The starting design is a nanobody set against the helices and strands of an HTH arsR-type domain-containing protein from Weissella. Every structure and binding effect described here is computed, and none is an experimental measurement.

Target sequence: MGDKMAQEQALLQAVAGFYKVLGNESRLAILHYMVMHPGPVYVSELVAQTGIAQPTVSKHLAILYQNHVVTRETSGNRVYYEIYDQHLKQTLEATFTHLEHMDISN

Starting nanobody: EVQLVESGGGLVQAGGSLRLSCAASGFTTSPHSMDWYRQAPGKQRVVVASILSDGSLLYSNSVKGRFTISRDNAKNTVYLQMNSLKPEDTAVYYCAALVWDTSDGDMFQYWGQGTQVTVSS

Here is the predicted structure of the unmutated complex.
Amino acid sequence: MGDKMAQEQALLQAVAGFYKVLGNESRLAILHYMVMHPGPVYVSELVAQTGIAQPTVSKHLAILYQNHVVTRETSGNRVYYEIYDQHLKQTLEATFTHLEHMDISN
Amino acid sequence: EVQLVESGGGLVQAGGSLRLSCAASGFTTSPHSMDWYRQAPGKQRVVVASILSDGSLLYSNSVKGRFTISRDNAKNTVYLQMNSLKPEDTAVYYCAALVWDTSDGDMFQYWGQGTQVTVSS
Repeated sequence: MGDKMAQEQALLQAVAGFYKVLGNESRLAILHYMVMHPGPVYVSELVAQTGIAQPTVSKHLAILYQNHVVTRETSGNRVYYEIYDQHLKQTLEATFTHLEHMDISN
Repeated sequence: EVQLVESGGGLVQAGGSLRLSCAASGFTTSPHSMDWYRQAPGKQRVVVASILSDGSLLYSNSVKGRFTISRDNAKNTVYLQMNSLKPEDTAVYYCAALVWDTSDGDMFQYWGQGTQVTVSS
């Protein structure tokens, strides 16, 4: 009983921390674009498409990268990002789709 | 030519402190993002500390509270102050930069050669 409860508590803390990372409007704008445009994404593309200034995009990508929400890789030395795995992409997709059909303006 | 040169590694006993330096040339470190990574034997290279373009600092959970990243713009140098060192901190430490070109708008990753840190118990 104690071991199962301790393991569940650790999992819940990790999941809560993960959602805190996702709970930022600018980071969600970046993630929304990446979900809708699968494959490698470059910083210049995110800047152009989200309208968020490059230092801010770079900051949020660093936060997402350190928290395993996105991967960061290179082609040559040129940096690109992708959603960490397909499971996470599907979870984000479902979240955005669910809320699209609701009245969220109020 | 972008170059990053790490220094300050060495052998230190557990509980000790060490300060790593990363001297940059071919670009100015501000306002670019600068990172410290480490690679333990047989492990993947992982980021442990970052100083971001707006001056914000990020730390991995394994080093938070013990390591401090800082930047000295006059010397074009980034530091990693490592306190309360543990044997688990034994690794090659790499300085890395994410550099963008204002004309291109994309970011490019550059690496230093690494400096060995060994923490004995």

Numbering is sequential along each chain, and residues belong to the binder unless marked as the target's. CDR2 lies on a helix, with Leu52 and Leu58 meeting at target Ala62 and Asp54 pairing with target Lys59. Asp35 of CDR1 forms a salt bridge with target Arg72. In CDR3, Asp106 engages target Ser44 and Arg78, while Met107 and Gln109 make backbone hydrogen bonds to target Val79 and Asn77. Each design is compared with its parent, the best design so far.

If p.Gly105Thr/p.Asp106Val is engineered into CDR3, the nanobody is predicted to be a far looser partner. No reliable pose emerges. Valine cannot reproduce the aspartate's bonds to target Ser44 and Arg78, and threonine may restrict the loop where glycine leaves it flexible, so either change could be responsible.

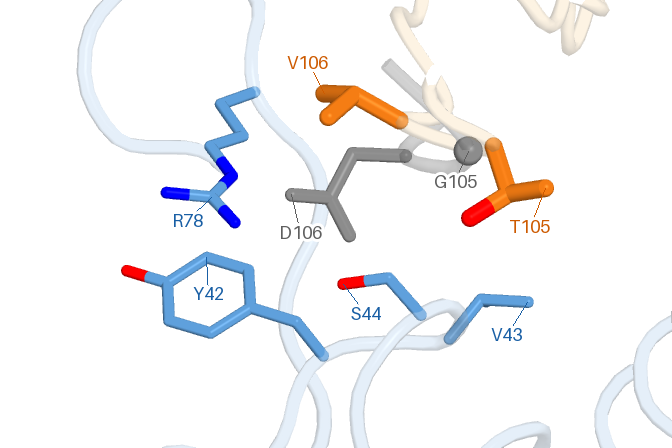
The p.Gly105Thr/p.Asp106Val site, with old side chains gray, new ones orange, and target Tyr42, Val43, Ser44 and Arg78 blue. Only one of the repeated predictions is pictured each time, with dashes for its possible hydrogen bonds; some don't hold up in repeat predictions, and the text doesn't count them.

The p.Tyr59His variant is about equal to the parent in modelled binding and is not kept. Either ring at this CDR2 position only grazes target Gln66. Tyr37 gains a hydrogen bond to target Tyr65, perhaps offsetting lost CDR2 contacts with target Ala62 and Gln66.

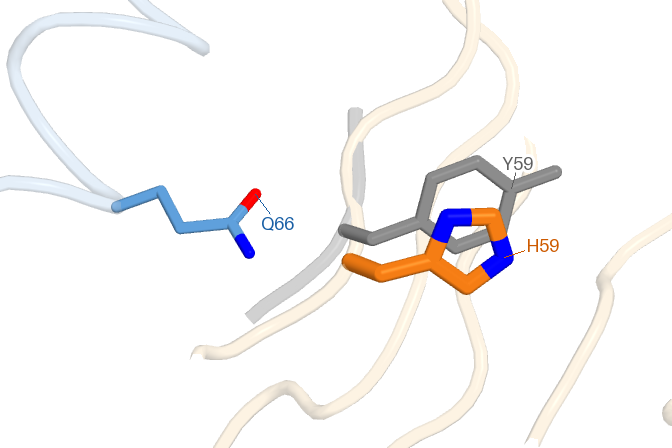
The p.Tyr59His change beside target Gln66.

For p.Leu52Phe/p.Gln109Glu, the prediction is little effect on binding, so the parent stays. Phenylalanine preserves the packing against target Lys59 and Ala62. Glu109 gains a salt bridge to target Arg72 while Asp35 loses its own, suggesting that the arginine merely exchanges partners.

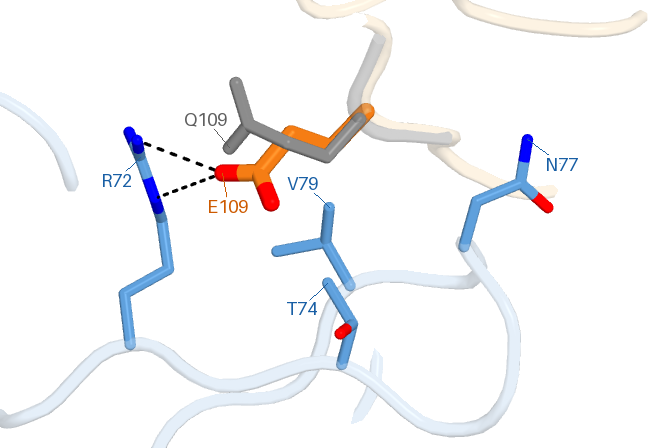
The p.Gln109Glu change with target Arg72, Thr74 and Asn77.

Computed binding after p.Leu52Tyr is reduced. Tyrosine keeps the contact with target Ala62 but gives up target Lys59, and neighbouring Ser53 loses its hydrogen bond to the backbone of target Pro55. Since phenylalanine retains both packing contacts, the added hydroxyl may be the difficulty.

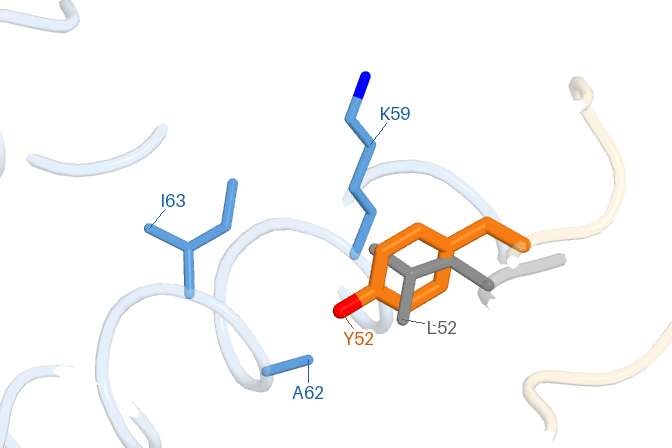
The p.Leu52Tyr change with target Lys59, Ala62 and Ile63.

With p.Ser56Gly/p.Leu58Glu built into CDR2, the target is expected to hold the nanobody more loosely. Leu58 covers target Ala62, Ile63 and Gln66, whereas glutamate reaches only the last. A charge probably suits this largely nonpolar patch poorly, although position 56 also loses its glancing contact with target Lys59.

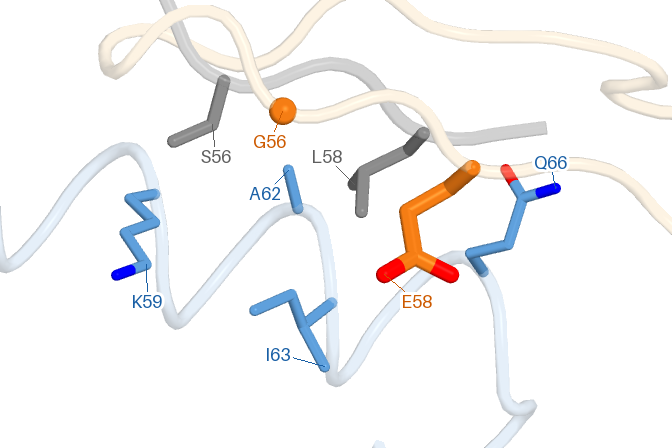
The p.Ser56Gly/p.Leu58Glu changes with target Lys59, Ala62, Ile63 and Gln66.

The p.Asp35Glu variant is a stronger predicted binder and becomes the parent. The salt bridge to target Arg72 persists, and the backbone of Tyr59 gains a hydrogen bond to target Gln66. One extra methylene may let the charges pair while the nanobody settles more comfortably.

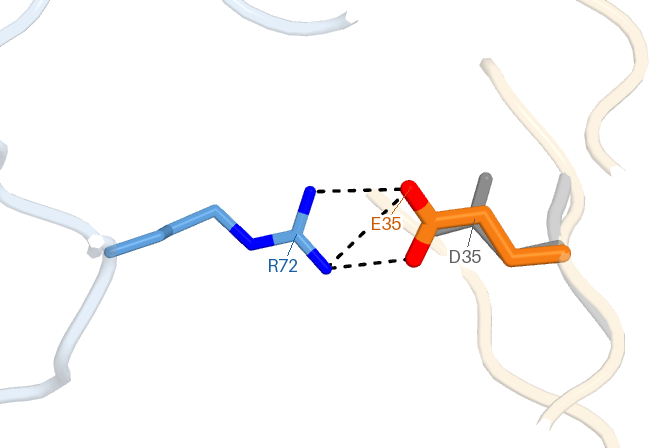
The p.Asp35Glu change beside target Arg72.

The prediction for p.Asp106Glu is essentially unchanged binding, and the parent stands. Glutamate retains the salt bridge to target Arg78 and a hydrogen bond to target Ser44, but loses the bond to that serine's backbone. Trp100 gains packing against target Val43 and Ser44. The site appears to accept either acid.

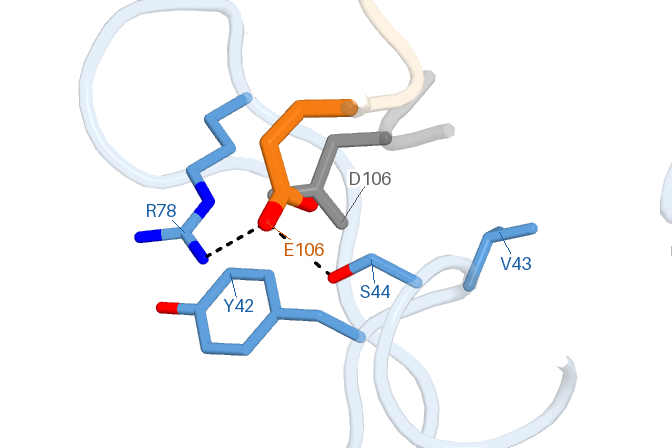
The p.Asp106Glu change with target Ser44 and Arg78.

Modelled binding after p.Phe108Val is about the same, so phenylalanine stays. The smaller valine still rests against target Asn77 and Arg78, which suggests that this CDR3 position does not need a ring.

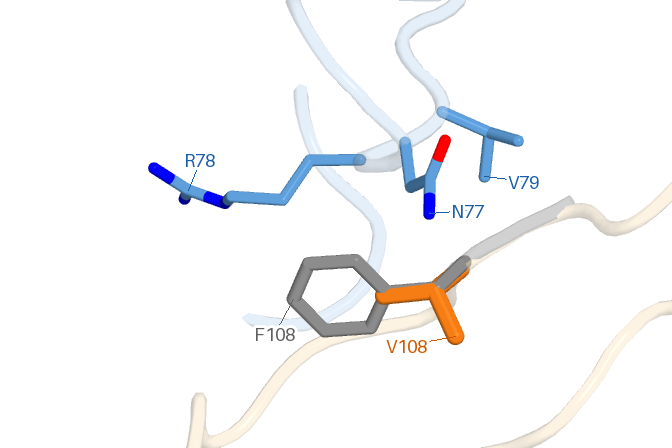
The p.Phe108Val change with target Asn77, Arg78 and Val79.

If p.Glu35Trp/p.Gly105Ser/p.Asp106Leu is introduced, a much looser complex is predicted. The design cannot be placed with confidence. It removes the acids that pair with target Arg72 and Arg78 along with the loop glycine, and their separate costs cannot be distinguished.

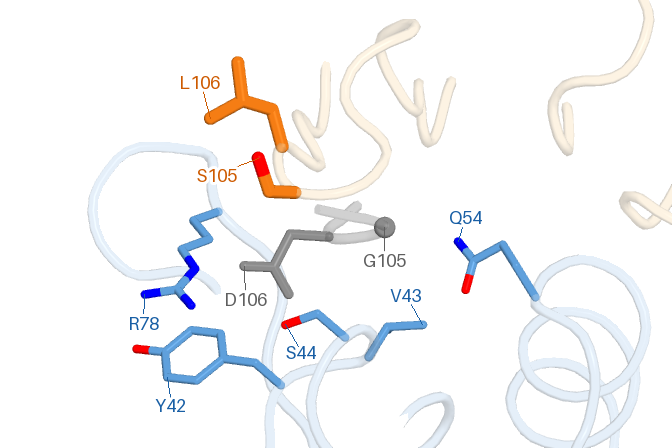
The p.Gly105Ser/p.Asp106Leu changes laid onto the earlier design's pose, near target Ser44, Gln54 and Arg78.

The p.Ser56Thr/p.Asp106Glu variant binds more strongly in the model, and both changes are carried forward. Glu106 now bonds to the backbone of target Val43 and Ser44 and lies against target Tyr42, keeping its salt bridge. Because glutamate alone makes little difference to the same parent, Thr56 seems to contribute, alone or in combination. Like serine, it only brushes target Lys59, so its own contacts do not explain how.

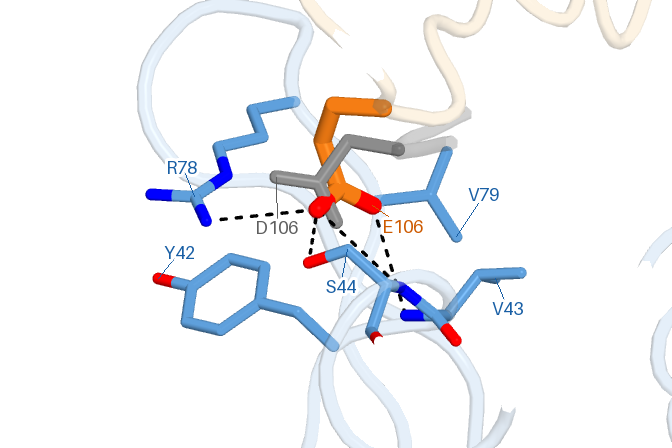
The p.Asp106Glu change with target Tyr42, Val43, Ser44 and Arg78.

For p.Asp54Ser/p.Gly105Val/p.Glu106Asn, the prediction is sharply reduced binding. No dependable pose is found. Neutral side chains cannot replace the salt bridges to target Lys59 and Arg78, and a branched valine in place of glycine may also strain CDR3.

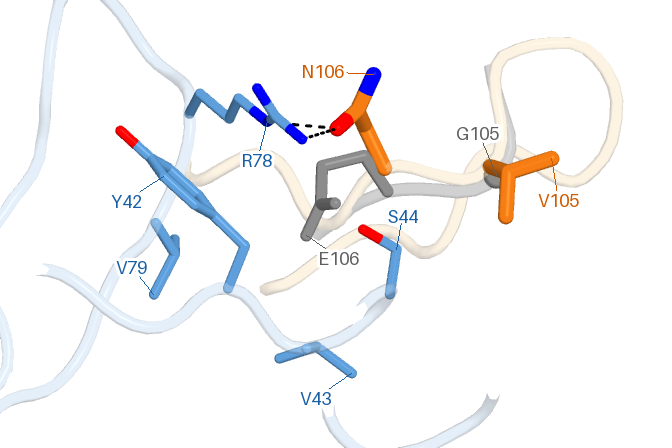
The p.Gly105Val/p.Glu106Asn changes with target Val43, Ser44 and Arg78.

Expected binding after p.Gln109Glu alone is reduced. Glutamate keeps the contacts with target Thr74 and Asn77 and adds a salt bridge to target Arg72, while Glu106 loses its contacts with target Tyr42 and the nearby backbone. With Glu35 already serving that arginine, a second acid may bring more repulsion than benefit.

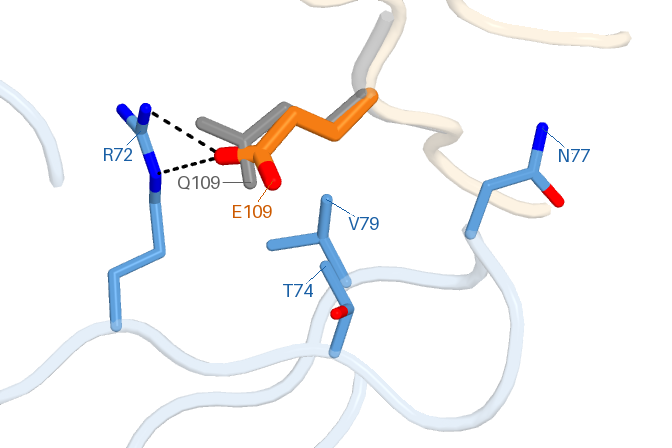
The p.Gln109Glu change beside target Arg72, Thr74 and Asn77.

If p.His32Asp/p.Glu35Asp is engineered into CDR1, the nanobody is predicted to be a tighter partner, and this design becomes the parent. His32 has no steady contact, but Asp32 hydrogen bonds to target Gln54 and Ser58. Position 35 keeps its salt bridge on returning to aspartate. The new bonds are a plausible explanation, though Asp32 is not tested alone.

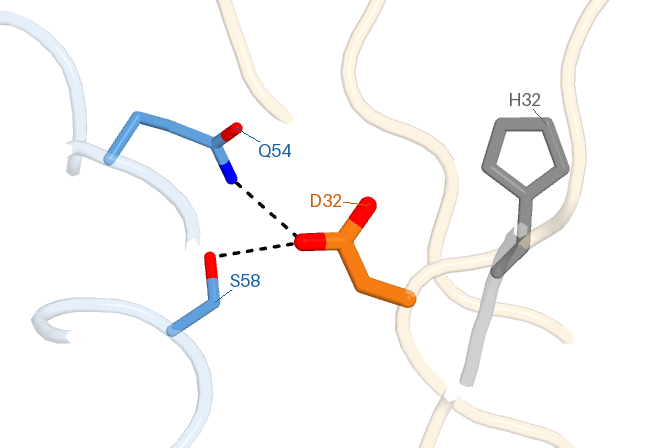
The p.His32Asp change with target Gln54 and Ser58.

The p.Leu52Thr/p.Tyr110Thr variant is a weaker predicted binder than the parent. The short Thr52 scarcely reaches target Ala62 and no longer covers target Lys59, while position 110 in CDR3 loses a faint contact with target Asn77. Lost packing is a likely cost, but either change may contribute.

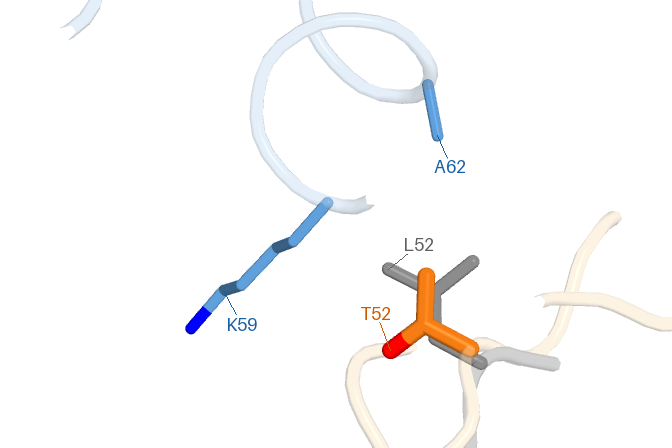
The p.Leu52Thr change with target Lys59 and Ala62.

The prediction for p.Leu52Asp/p.Gly105Asp is greatly reduced binding. Asp52 trades leucine's packing for a salt bridge to target Lys59, and Asp32 loses its hold on target Ser58. Asp105, like glycine, only skims target Ser44, so any harm there may come from loop shape or from its charge beside Glu106.

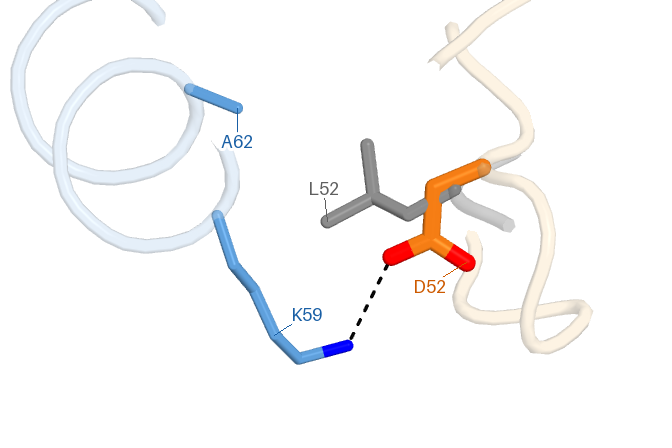
The p.Leu52Asp change with target Lys59 and Ala62.

Computed binding after p.Phe108Tyr is about level, and the parent is retained. Both rings lie against target Asn77 and Arg78. Glu106 loses the same contacts as it does with p.Gln109Glu, so that loss alone need not weaken predicted binding.

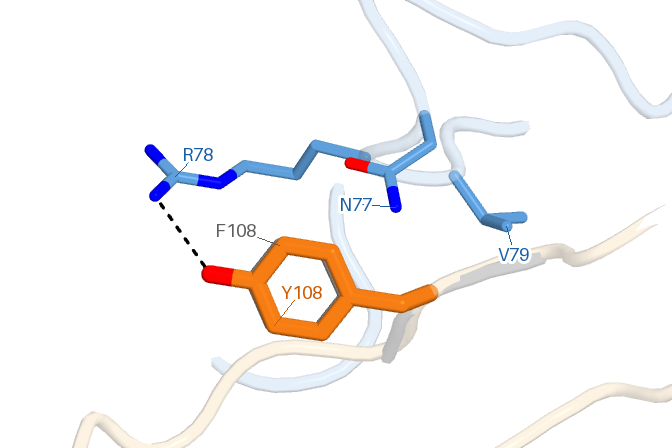
The p.Phe108Tyr change with target Asn77, Arg78 and Val79.

With p.Asp104Leu/p.Glu106Asp/p.Gln109Leu built into CDR3, a tighter complex is predicted, and all three changes are kept. Position 104 makes no steady contact before or after. Asp106 maintains the bonds to target Val43, Ser44 and Arg78, and Leu109 preserves the packing against target Thr74 and the backbone bond to target Asn77. A less polar loop may help, but these similar contacts leave the gain unexplained.

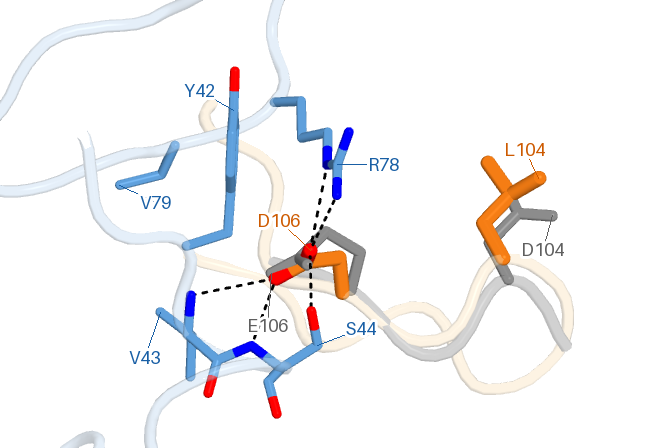
The p.Asp104Leu/p.Glu106Asp changes with target Val43, Ser44 and Arg78.

This last design is the best of the series and is predicted to bind far better than the start, with a confidently modelled interface. Its net changes are p.His32Asp/p.Ser56Thr/p.Asp104Leu/p.Gln109Leu.

Final nanobody: EVQLVESGGGLVQAGGSLRLSCAASGFTTSPDSMDWYRQAPGKQRVVVASILSDGTLLYSNSVKGRFTISRDNAKNTVYLQMNSLKPEDTAVYYCAALVWDTSLGDMFLYWGQGTQVTVSS

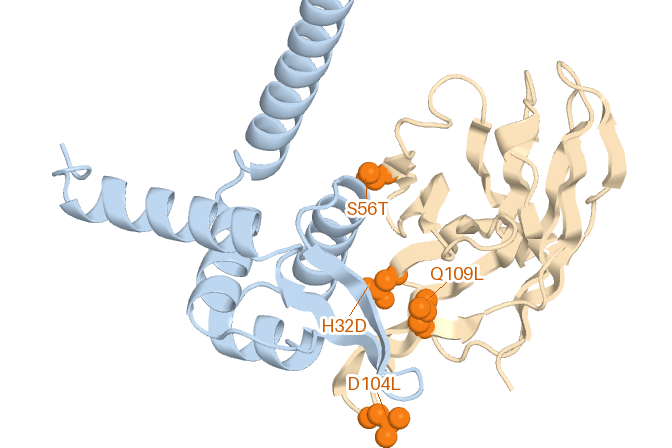
The whole final complex, with the target pale blue, the binder pale orange and side chains that differ from the start as orange spheres.

For this target, the predictions favor well-placed acids: Asp54 facing target Lys59, aspartate or glutamate at 35 facing target Arg72, and either acid at 106 facing target Ser44 and Arg78. Asp32 adds hydrogen bonds to target Gln54 and Ser58. They also favor leucines at 52 and 58 over target Ala62. Trp100 and Met107 supply further packing, though neither is varied, and the backbone at 107 and 109 pairs with the target's. Position 108 accepts valine or an aromatic ring, and the best design carries threonine at 56 and leucines at 104 and 109.

The predictions disfavor polar replacements at 52 and 58, an additional acid at 109, and loss of the acid at 106, although several of these are seen only alongside other changes. Gly105 is best left in place: it is never changed alone, but every design that replaces it is predicted to bind far worse.